Biochemist: The target is the transcriptional antiterminator Rof, from Gammaproteobacteria incertae sedis.

Target sequence: MSDDYTPIDCGLYSRFEVAIMHRCRLRLSWSDVTGTAHIDTVMPLDLETREGSEYLIAESSLGDAIRLRLDLITSFDPVDECIE

Starting nanobody, numbered sequentially along the chain: QVKLQQSGGGLVQPGGSLRLSCAASESIPNIYISGWYRQAPGNQRELVATILSSGMTYYADSVKGRFTISRDNAKNTVYLQMNNLEPGDTAVYYCNLRSIDYSGRVLDYWGQGTQVTVSS

Computed backbone of the complex, before any changes:
Amino acid sequence: MSDDYTPIDCGLYSRFEVAIMHRCRLRLSWSDVTGTAHIDTVMPLDLETREGSEYLIAESSLGDAIRLRLDLITSFDPVDECIE
Amino acid sequence: QVKLQQSGGGLVQPGGSLRLSCAASESIPNIYISGWYRQAPGNQRELVATILSSGMTYYADSVKGRFTISRDNAKNTVYLQMNNLEPGDTAVYYCNLRSIDYSGRVLDYWGQGTQVTVSS
């Protein structure tokens, strides 16, 4: 179920691009592939497409790199003042 | 430790050009994002330009069309070409690189800063 990637809205994808390019921290919530909910304040680093799925590459609040499948992100809010 | 060495700043008249360089002392693996910031006296640091590993670029509105960010991976160097400089471009310019090391930690590298002064 959670392994089937559904492309996100292109407007939402563009918001991730803007956040990366503007170096904006994001407060994200997401569900992992096991269904467990997460929330963290991250620094987005890049977007990556791999085997037909799209991912956000980000730095967690603990300094670790994380890869988040875009369709599993349930909300995000820029922390800094960023142009969307 | 990896060090970023900046060069290329200085004093220039309005309308002039400068090219800033930011060279890493050794190869940095997995650089995802690089950029330039600037800070004028009494102001907060502001983002000037960003370049992603894909080559995609972003520029602050105040420098669009005048500044160009580029990267030479063979030389481990990021550049900022600044054309048609204005007095408002006067600031200390800082380069920044972010990478992910082999253990999955995000590493953040900053240059020492380069003064750019545009006198009118």

Structural biologist: Every structure here is a model, and every effect on binding is computed from it rather than measured.

Biochemist: The first trial makes two swaps in the nanobody, p.Gly35Asn and p.Ile100Ser. Is the variant a tighter or a looser binder?

Structural biologist: Much looser, by prediction. Gly35 in CDR1 only grazes Rof's Arg23, while Ile100 in CDR3 rests against Rof's Leu45 and Ala65. The variant has no reliable placement on the target. Serine may leave that hydrophobic patch uncovered, or asparagine may crowd its neighbours, but the effects can't be separated.

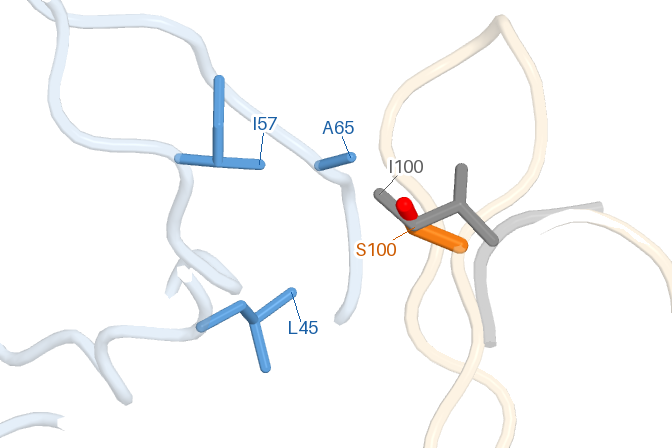
The p.Ile100Ser swap, overlaid on the earlier pose near Rof's Leu45, Ile57 and Ala65, with the old side chain gray, the new one orange and target residues blue. In every panel, a dashed line is a polar contact in that particular model; a bond that most other predictions lack is treated as absent in the text.

Biochemist: Would p.Thr57Pro with p.Gly104Tyr make a stronger or a weaker candidate?

Structural biologist: Far weaker, the prediction suggests. Thr57 in CDR2 just brushes the target's Met21, and Gly104 in CDR3 makes a backbone-to-backbone hydrogen bond with its Ala65. With both replaced, the binding position becomes uncertain. Proline could distort CDR2, or the aromatic ring could disturb the backbone pairing.

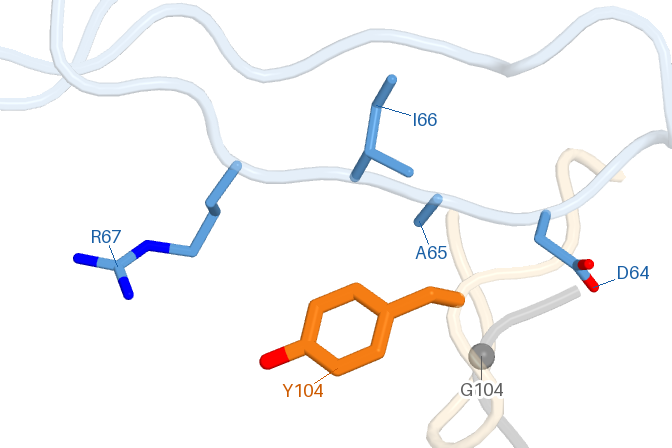
The p.Gly104Tyr swap, overlaid on the earlier pose beside Rof's Asp64, Ala65, Ile66 and Arg67.

Biochemist: Which way do p.Met56Leu and p.Tyr58Lys shift affinity?

Structural biologist: Sharply downward, in the model. Both original CDR2 residues lie against Met21 on a Rof helix, and the nanobody's Tyr58 also meets Rof's His22. No dependable complex emerges for the variant. A flexible, charged lysine is plausibly a poor substitute for a ring covering methionine, though the branched leucine may contribute too.

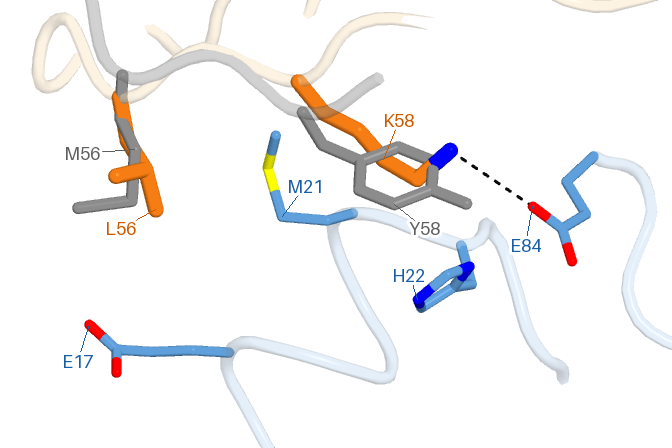
The p.Tyr58Lys and p.Met56Leu swaps near Rof's Glu17, Met21, His22 and Glu84.

Biochemist: Does p.Ile33Lys undermine what the best design so far does well?

Structural biologist: Yes, it is predicted to undermine it badly. Ile33 in CDR1 sits against the target's Ile20 and Arg23, and with lysine there the model can't settle on a binding position. I'd infer that a long, positive side chain is unwelcome between a hydrophobic residue and another positive charge.

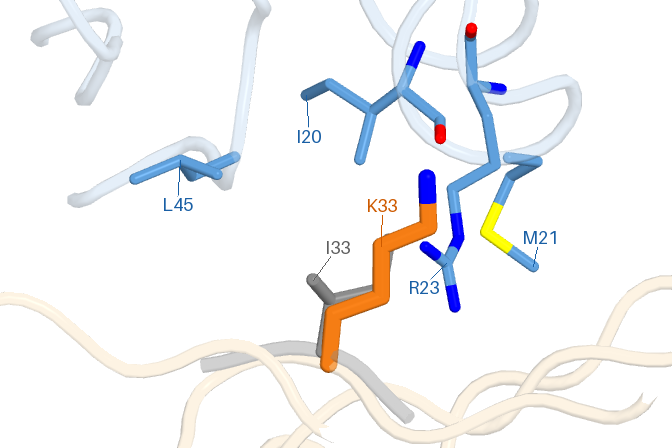
The p.Ile33Lys swap, overlaid on the earlier pose among Rof's Ile20, Met21, Arg23 and Leu45.

Biochemist: Is the p.Arg105Gln variant tighter or looser?

Structural biologist: The prediction is much looser. Arg105 in CDR3 engages three residues of Rof: it hydrogen-bonds to the Leu62 backbone, leans on Gly63 and forms a salt bridge with Asp64. Glutamine leaves the complex poorly defined. It is shorter and neutral, so arginine's reach and charge probably matter here.

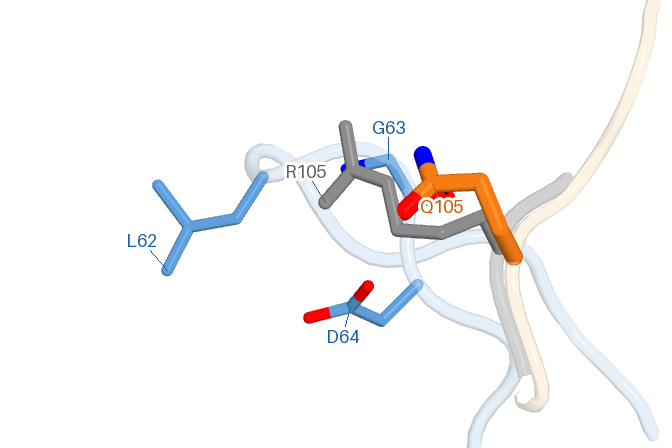
The p.Arg105Gln swap beside Rof's Leu62, Gly63 and Asp64.

Biochemist: Do p.Ile33Trp and p.Tyr58Ile give a stronger or a weaker candidate?

Structural biologist: A much weaker one, as modelled. These swaps replace the side chain against Rof's Ile20 and Arg23 and the ring against its Met21 and His22, and no trustworthy arrangement results. Tryptophan may be too bulky for the first site, or isoleucine too small to cover the second.

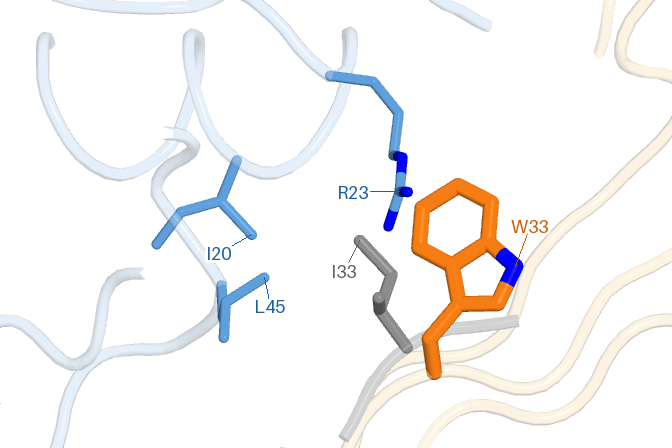
The p.Ile33Trp swap near Rof's Ile20, Arg23 and Leu45.

Biochemist: In which direction do p.Ser34Gly and p.Gly104Leu move affinity?

Structural biologist: Downward; predicted affinity drops. Both original residues bond through their backbones, Ser34 in CDR1 to the target's Arg23 and Gly104 to its Ala65. The variant's placement is unreliable, so I can't say whether those bonds survive. Glycine might loosen CDR1, or leucine might sit awkwardly in the CDR3 turn.

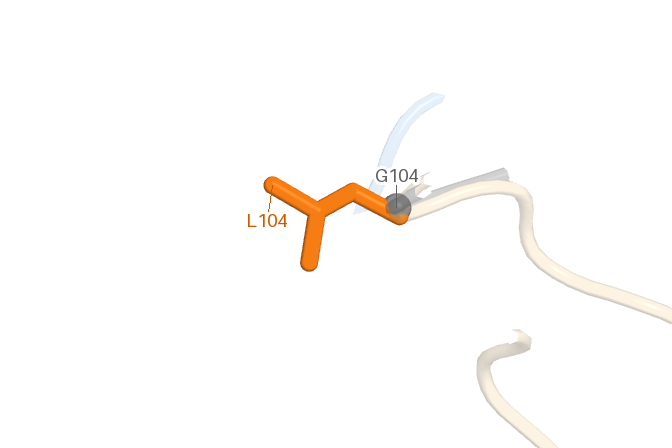
The p.Gly104Leu swap, with no target residue near enough to be drawn.

Biochemist: Does p.Arg98Tyr undermine the best design so far?

Structural biologist: No, it keeps pace in the prediction. Arg98 in CDR3 has a salt bridge with Rof's Glu59, whereas tyrosine lies against Rof's Leu45. The nanobody's Ser34 and Tyr37 also lose their hydrogen bonds to the target's Arg23. The new hydrophobic contact may offset those losses. With no gain, the starting design remains the best so far.

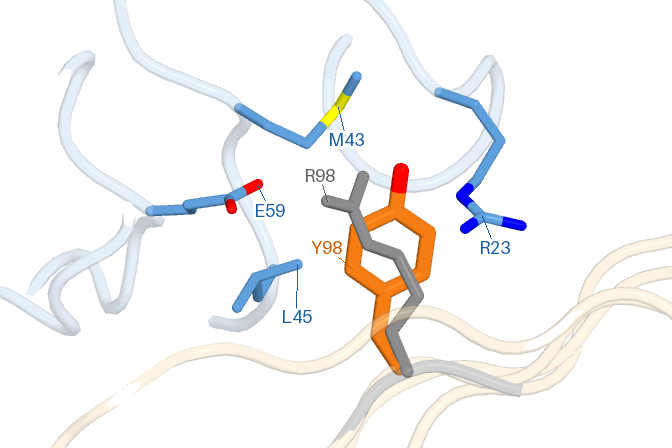
The p.Arg98Tyr swap among Rof's Arg23, Met43, Leu45 and Glu59.

Biochemist: With p.Tyr32Leu and p.Ile33Asn, is the nanobody tighter or looser?

Structural biologist: Tighter, by prediction, and both swaps are carried forward. In CDR1, Leu32 keeps tyrosine's contacts with Rof's Asp46 and Ile57 and adds Leu45. Asn33 gives up isoleucine's contacts with Ile20 and Arg23, instead hydrogen-bonding to the backbone of Leu45 and, through its own backbone, to Asp46. A small amide suits the exposed edge of a strand, which may explain its advantage over lysine or tryptophan, although Leu32 could share the credit.

The surroundings shift too. The nanobody's Tyr37, Leu47 and Leu52 gain contacts with Rof's Ile83, Met21 and Asp46, respectively. Rof's Arg23 loses its hydrogen bonds to Ser34 and Tyr37 and its contact with that Leu47.

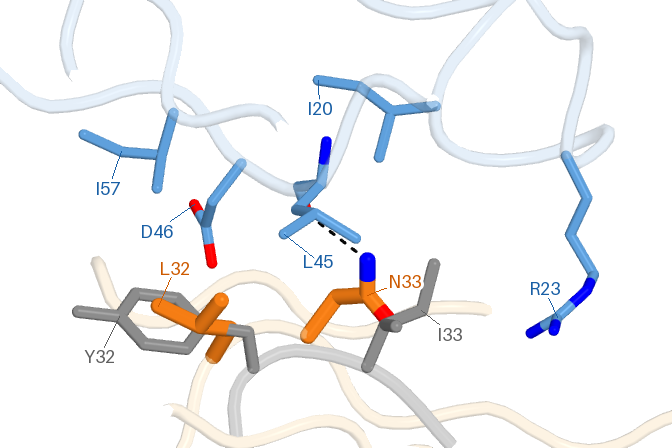
The p.Tyr32Leu and p.Ile33Asn swaps among Rof's Ile20, Arg23, Leu45, Asp46 and Ile57.

Biochemist: On that design, do p.Ser53Arg and p.Ile100Met make a stronger or a weaker candidate?

Structural biologist: Weaker, the model suggests. Ser53 in CDR2 holds Rof's Asp46 with both backbone and side-chain hydrogen bonds. Arginine trades these for a salt bridge and close contact, while Met100 touches Rof's Ala65 just as isoleucine does. The nanobody's Tyr37 and Thr50 gain hydrogen bonds, but its Asn33 and Leu52 lose their hold on Asp46, and Tyr37 leaves Rof's Ile83. A salt bridge may not repay the disrupted network around Asp46, though methionine can't be cleared of blame.

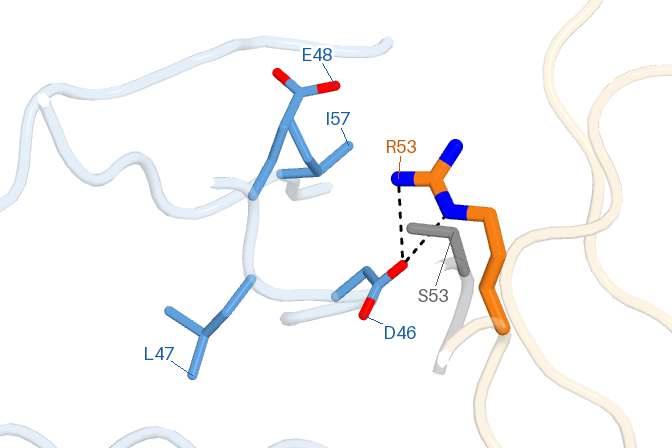
The p.Ser53Arg swap near Rof's Asp46, Leu47, Glu48 and Ile57.

Biochemist: Which way does p.Ser53Thr shift affinity?

Structural biologist: Downward; the computed affinity falls. Threonine keeps both hydrogen bonds to the target's Asp46 and also presses against it, while the nanobody's Leu32 loses contact with that residue. The contacts don't fully explain the drop, but even one extra methyl group may crowd this spot.

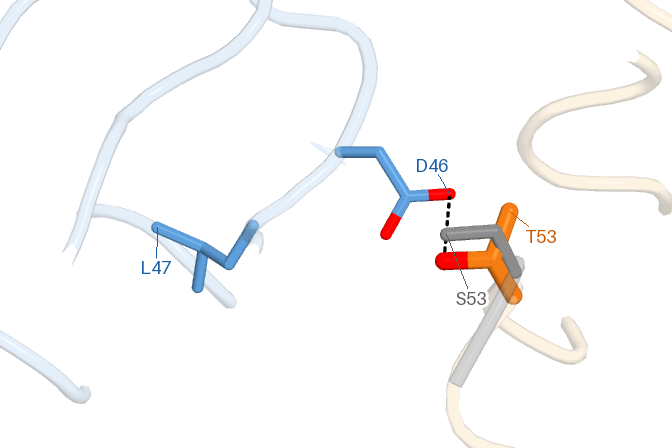
The p.Ser53Thr swap beside Rof's Asp46 and Leu47.

Biochemist: Does p.Gly104Asn undermine what the best design so far does well?

Structural biologist: No, it is predicted to build on it, and the swap is kept. Asn104 preserves glycine's backbone pairing with Rof's Ala65 and adds a side-chain hydrogen bond to the same residue's backbone. Asparagine also tolerates many turn conformations that glycine favors. Tyrosine and leucine offer neither that amide nor the same tolerance, which may be relevant to the earlier paired swaps.

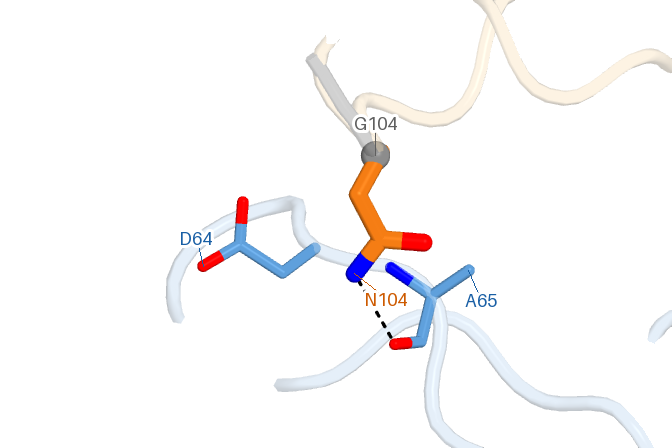
The p.Gly104Asn swap beside Rof's Asp64 and Ala65.

Biochemist: Is the variant with p.Asn33Gly and p.Asp108Gly tighter or looser?

Structural biologist: Far looser, as predicted by the model. Asn33 bonds to the target's Leu45 and Asp46, and Asp108 in CDR3 forms a salt bridge with its Arg23. With two glycines, no convincing complex appears. Removing two polar anchors while making both loops more flexible is a likely cause, but I can't apportion it.

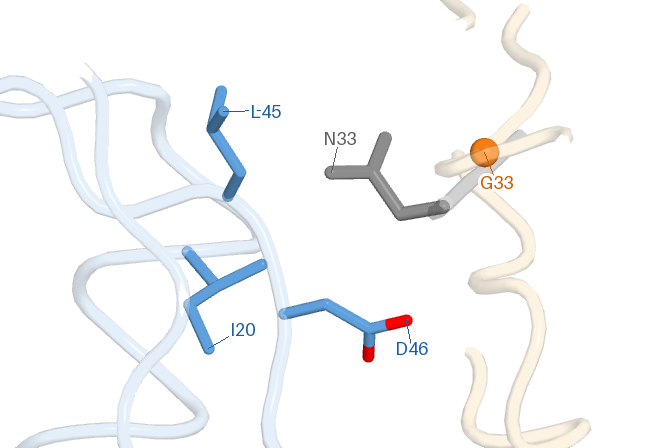
The p.Asn33Gly swap near Rof's Ile20, Leu45 and Asp46.

Biochemist: Would p.Ile28Val give a stronger or a weaker candidate?

Structural biologist: Neither; the prediction is about equivalent. This CDR1 position makes no consistent contact with Rof as either residue, so trimming one carbon presumably changes little. The swap is not retained.

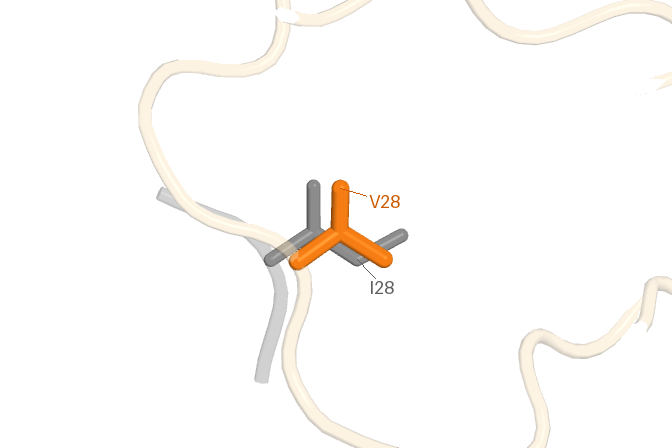
The p.Ile28Val swap, with no target residue within drawing range.

Biochemist: In which direction does p.Tyr102Ser move affinity?

Structural biologist: Neither direction; predicted affinity is about unchanged. Although position 102 is in CDR3, neither tyrosine nor serine steadily touches the target, so the ring appears dispensable. The best design so far stays as it is.

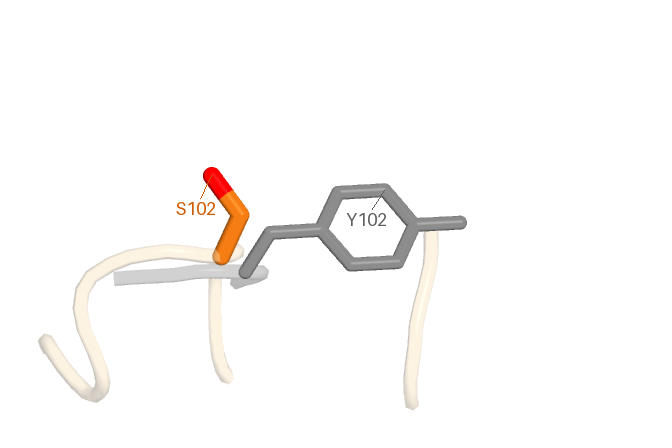
The p.Tyr102Ser swap, with no target residue close enough to appear.

Biochemist: Does p.Arg98Pro together with p.Tyr102Ser undermine the best design so far?

Structural biologist: No, the model has the pair building on it, and both are carried forward. In this background, Arg98 contacts Rof's Leu45 and bonds to the Pro44 backbone, but it also lies against Rof's Arg23, putting two positive charges together. Proline keeps only the Leu45 contact. The nanobody's Asn33 now rests against Leu45 too, and its Trp110 reaches Rof's Ile83, while its Leu52 leaves Asp46.

Ser102 still makes no steady contact and is neutral alone, so proline probably drives the gain, perhaps by relieving repulsion and stiffening the loop. Tyrosine's even result at 98 comes from the starting design, where arginine has a salt bridge to lose.

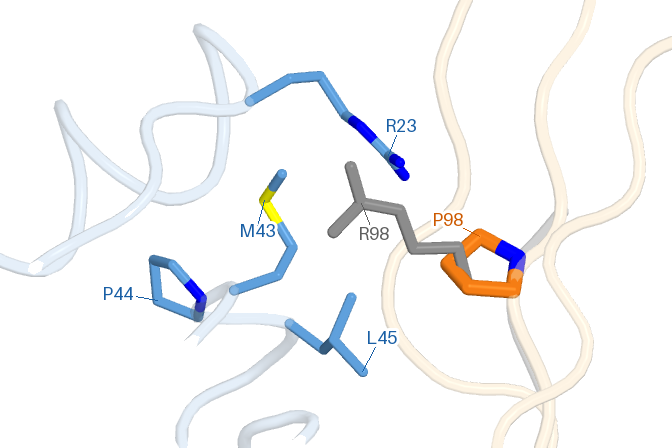
The p.Arg98Pro swap among Rof's Arg23, Met43, Pro44 and Leu45.

Biochemist: Do p.Asn96Glu and p.Arg105Leu make a tighter or a looser binder?

Structural biologist: Much looser, by prediction. In CDR3, Glu96 turns asparagine's hydrogen bond with Rof's Arg23 into a salt bridge. Leu105 merely touches Rof's Asp64, losing arginine's salt bridge and its contacts with Leu62 and Gly63. The nanobody's Leu52 gains contact with the target's Met21, but Asn33 no longer rests against Leu45, and Tyr58 loses both its hydrogen bond and its contact with Glu17. Given the glutamine result, I suspect the loss of Arg105, though Glu96 is never tried alone.

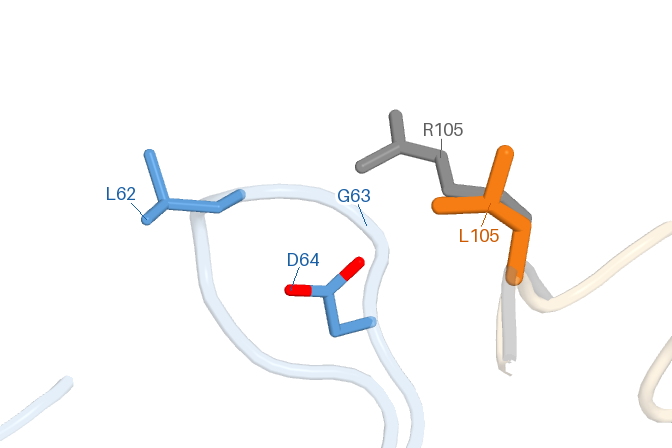
The p.Arg105Leu swap beside Rof's Leu62, Gly63 and Asp64.

Biochemist: Which design is best overall?

Structural biologist: The one carrying p.Tyr32Leu, p.Ile33Asn, p.Arg98Pro, p.Tyr102Ser and p.Gly104Asn. It is predicted to bind far better than the start, with a confidently modelled interface.

Its sequence is: QVKLQQSGGGLVQPGGSLRLSCAASESIPNILNSGWYRQAPGNQRELVATILSSGMTYYADSVKGRFTISRDNAKNTVYLQMNNLEPGDTAVYYCNLPSIDSSNRVLDYWGQGTQVTVSS

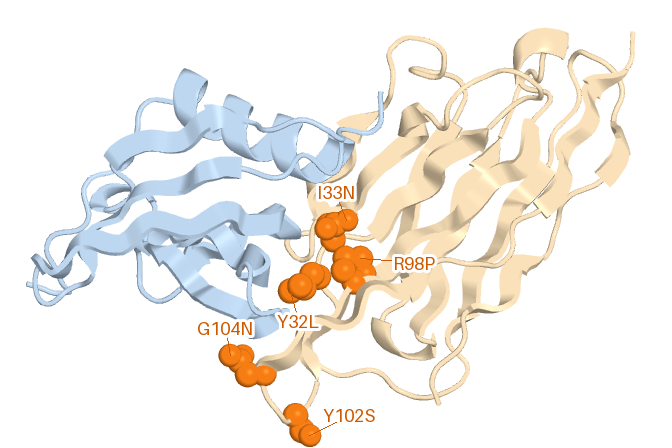
The whole final complex, with Rof pale blue, the nanobody pale orange and side chains that differ from the start shown as orange spheres.

Biochemist: What does this target want from a binder?

Structural biologist: The predictions favor hydrogen bonds to Rof's exposed backbone, surrounded by compact hydrophobic contacts. Around its Leu45 and Asp46, that means leucine at nanobody position 32, asparagine at 33, a small serine at 53 and proline at 98. Along Rof's Leu62 to Ala65, they favor asparagine at 104 and arginine at 105, flanked by nonpolar Ile100 and Val106.

In the best model, Rof's Arg23 has polar and acidic partners in the nanobody's Asn96 and Asp108. The ring of Tyr58 covers Rof's Met21 and bonds to Glu17, while framework residues Tyr37, Arg45 and Trp110 gather around Rof's Ile83. These roles rest on modelled contacts or paired swaps, so they are less certain.

The predictions argue against positive charge beside Rof's Arg23, enlarging the nanobody's Ser53 and replacing its Arg105 with a neutral residue. They also caution against trading a hydrogen-bond network for a single salt bridge, and suggest little to gain from the swaps at 28 and 102, which make no steady contact with the target.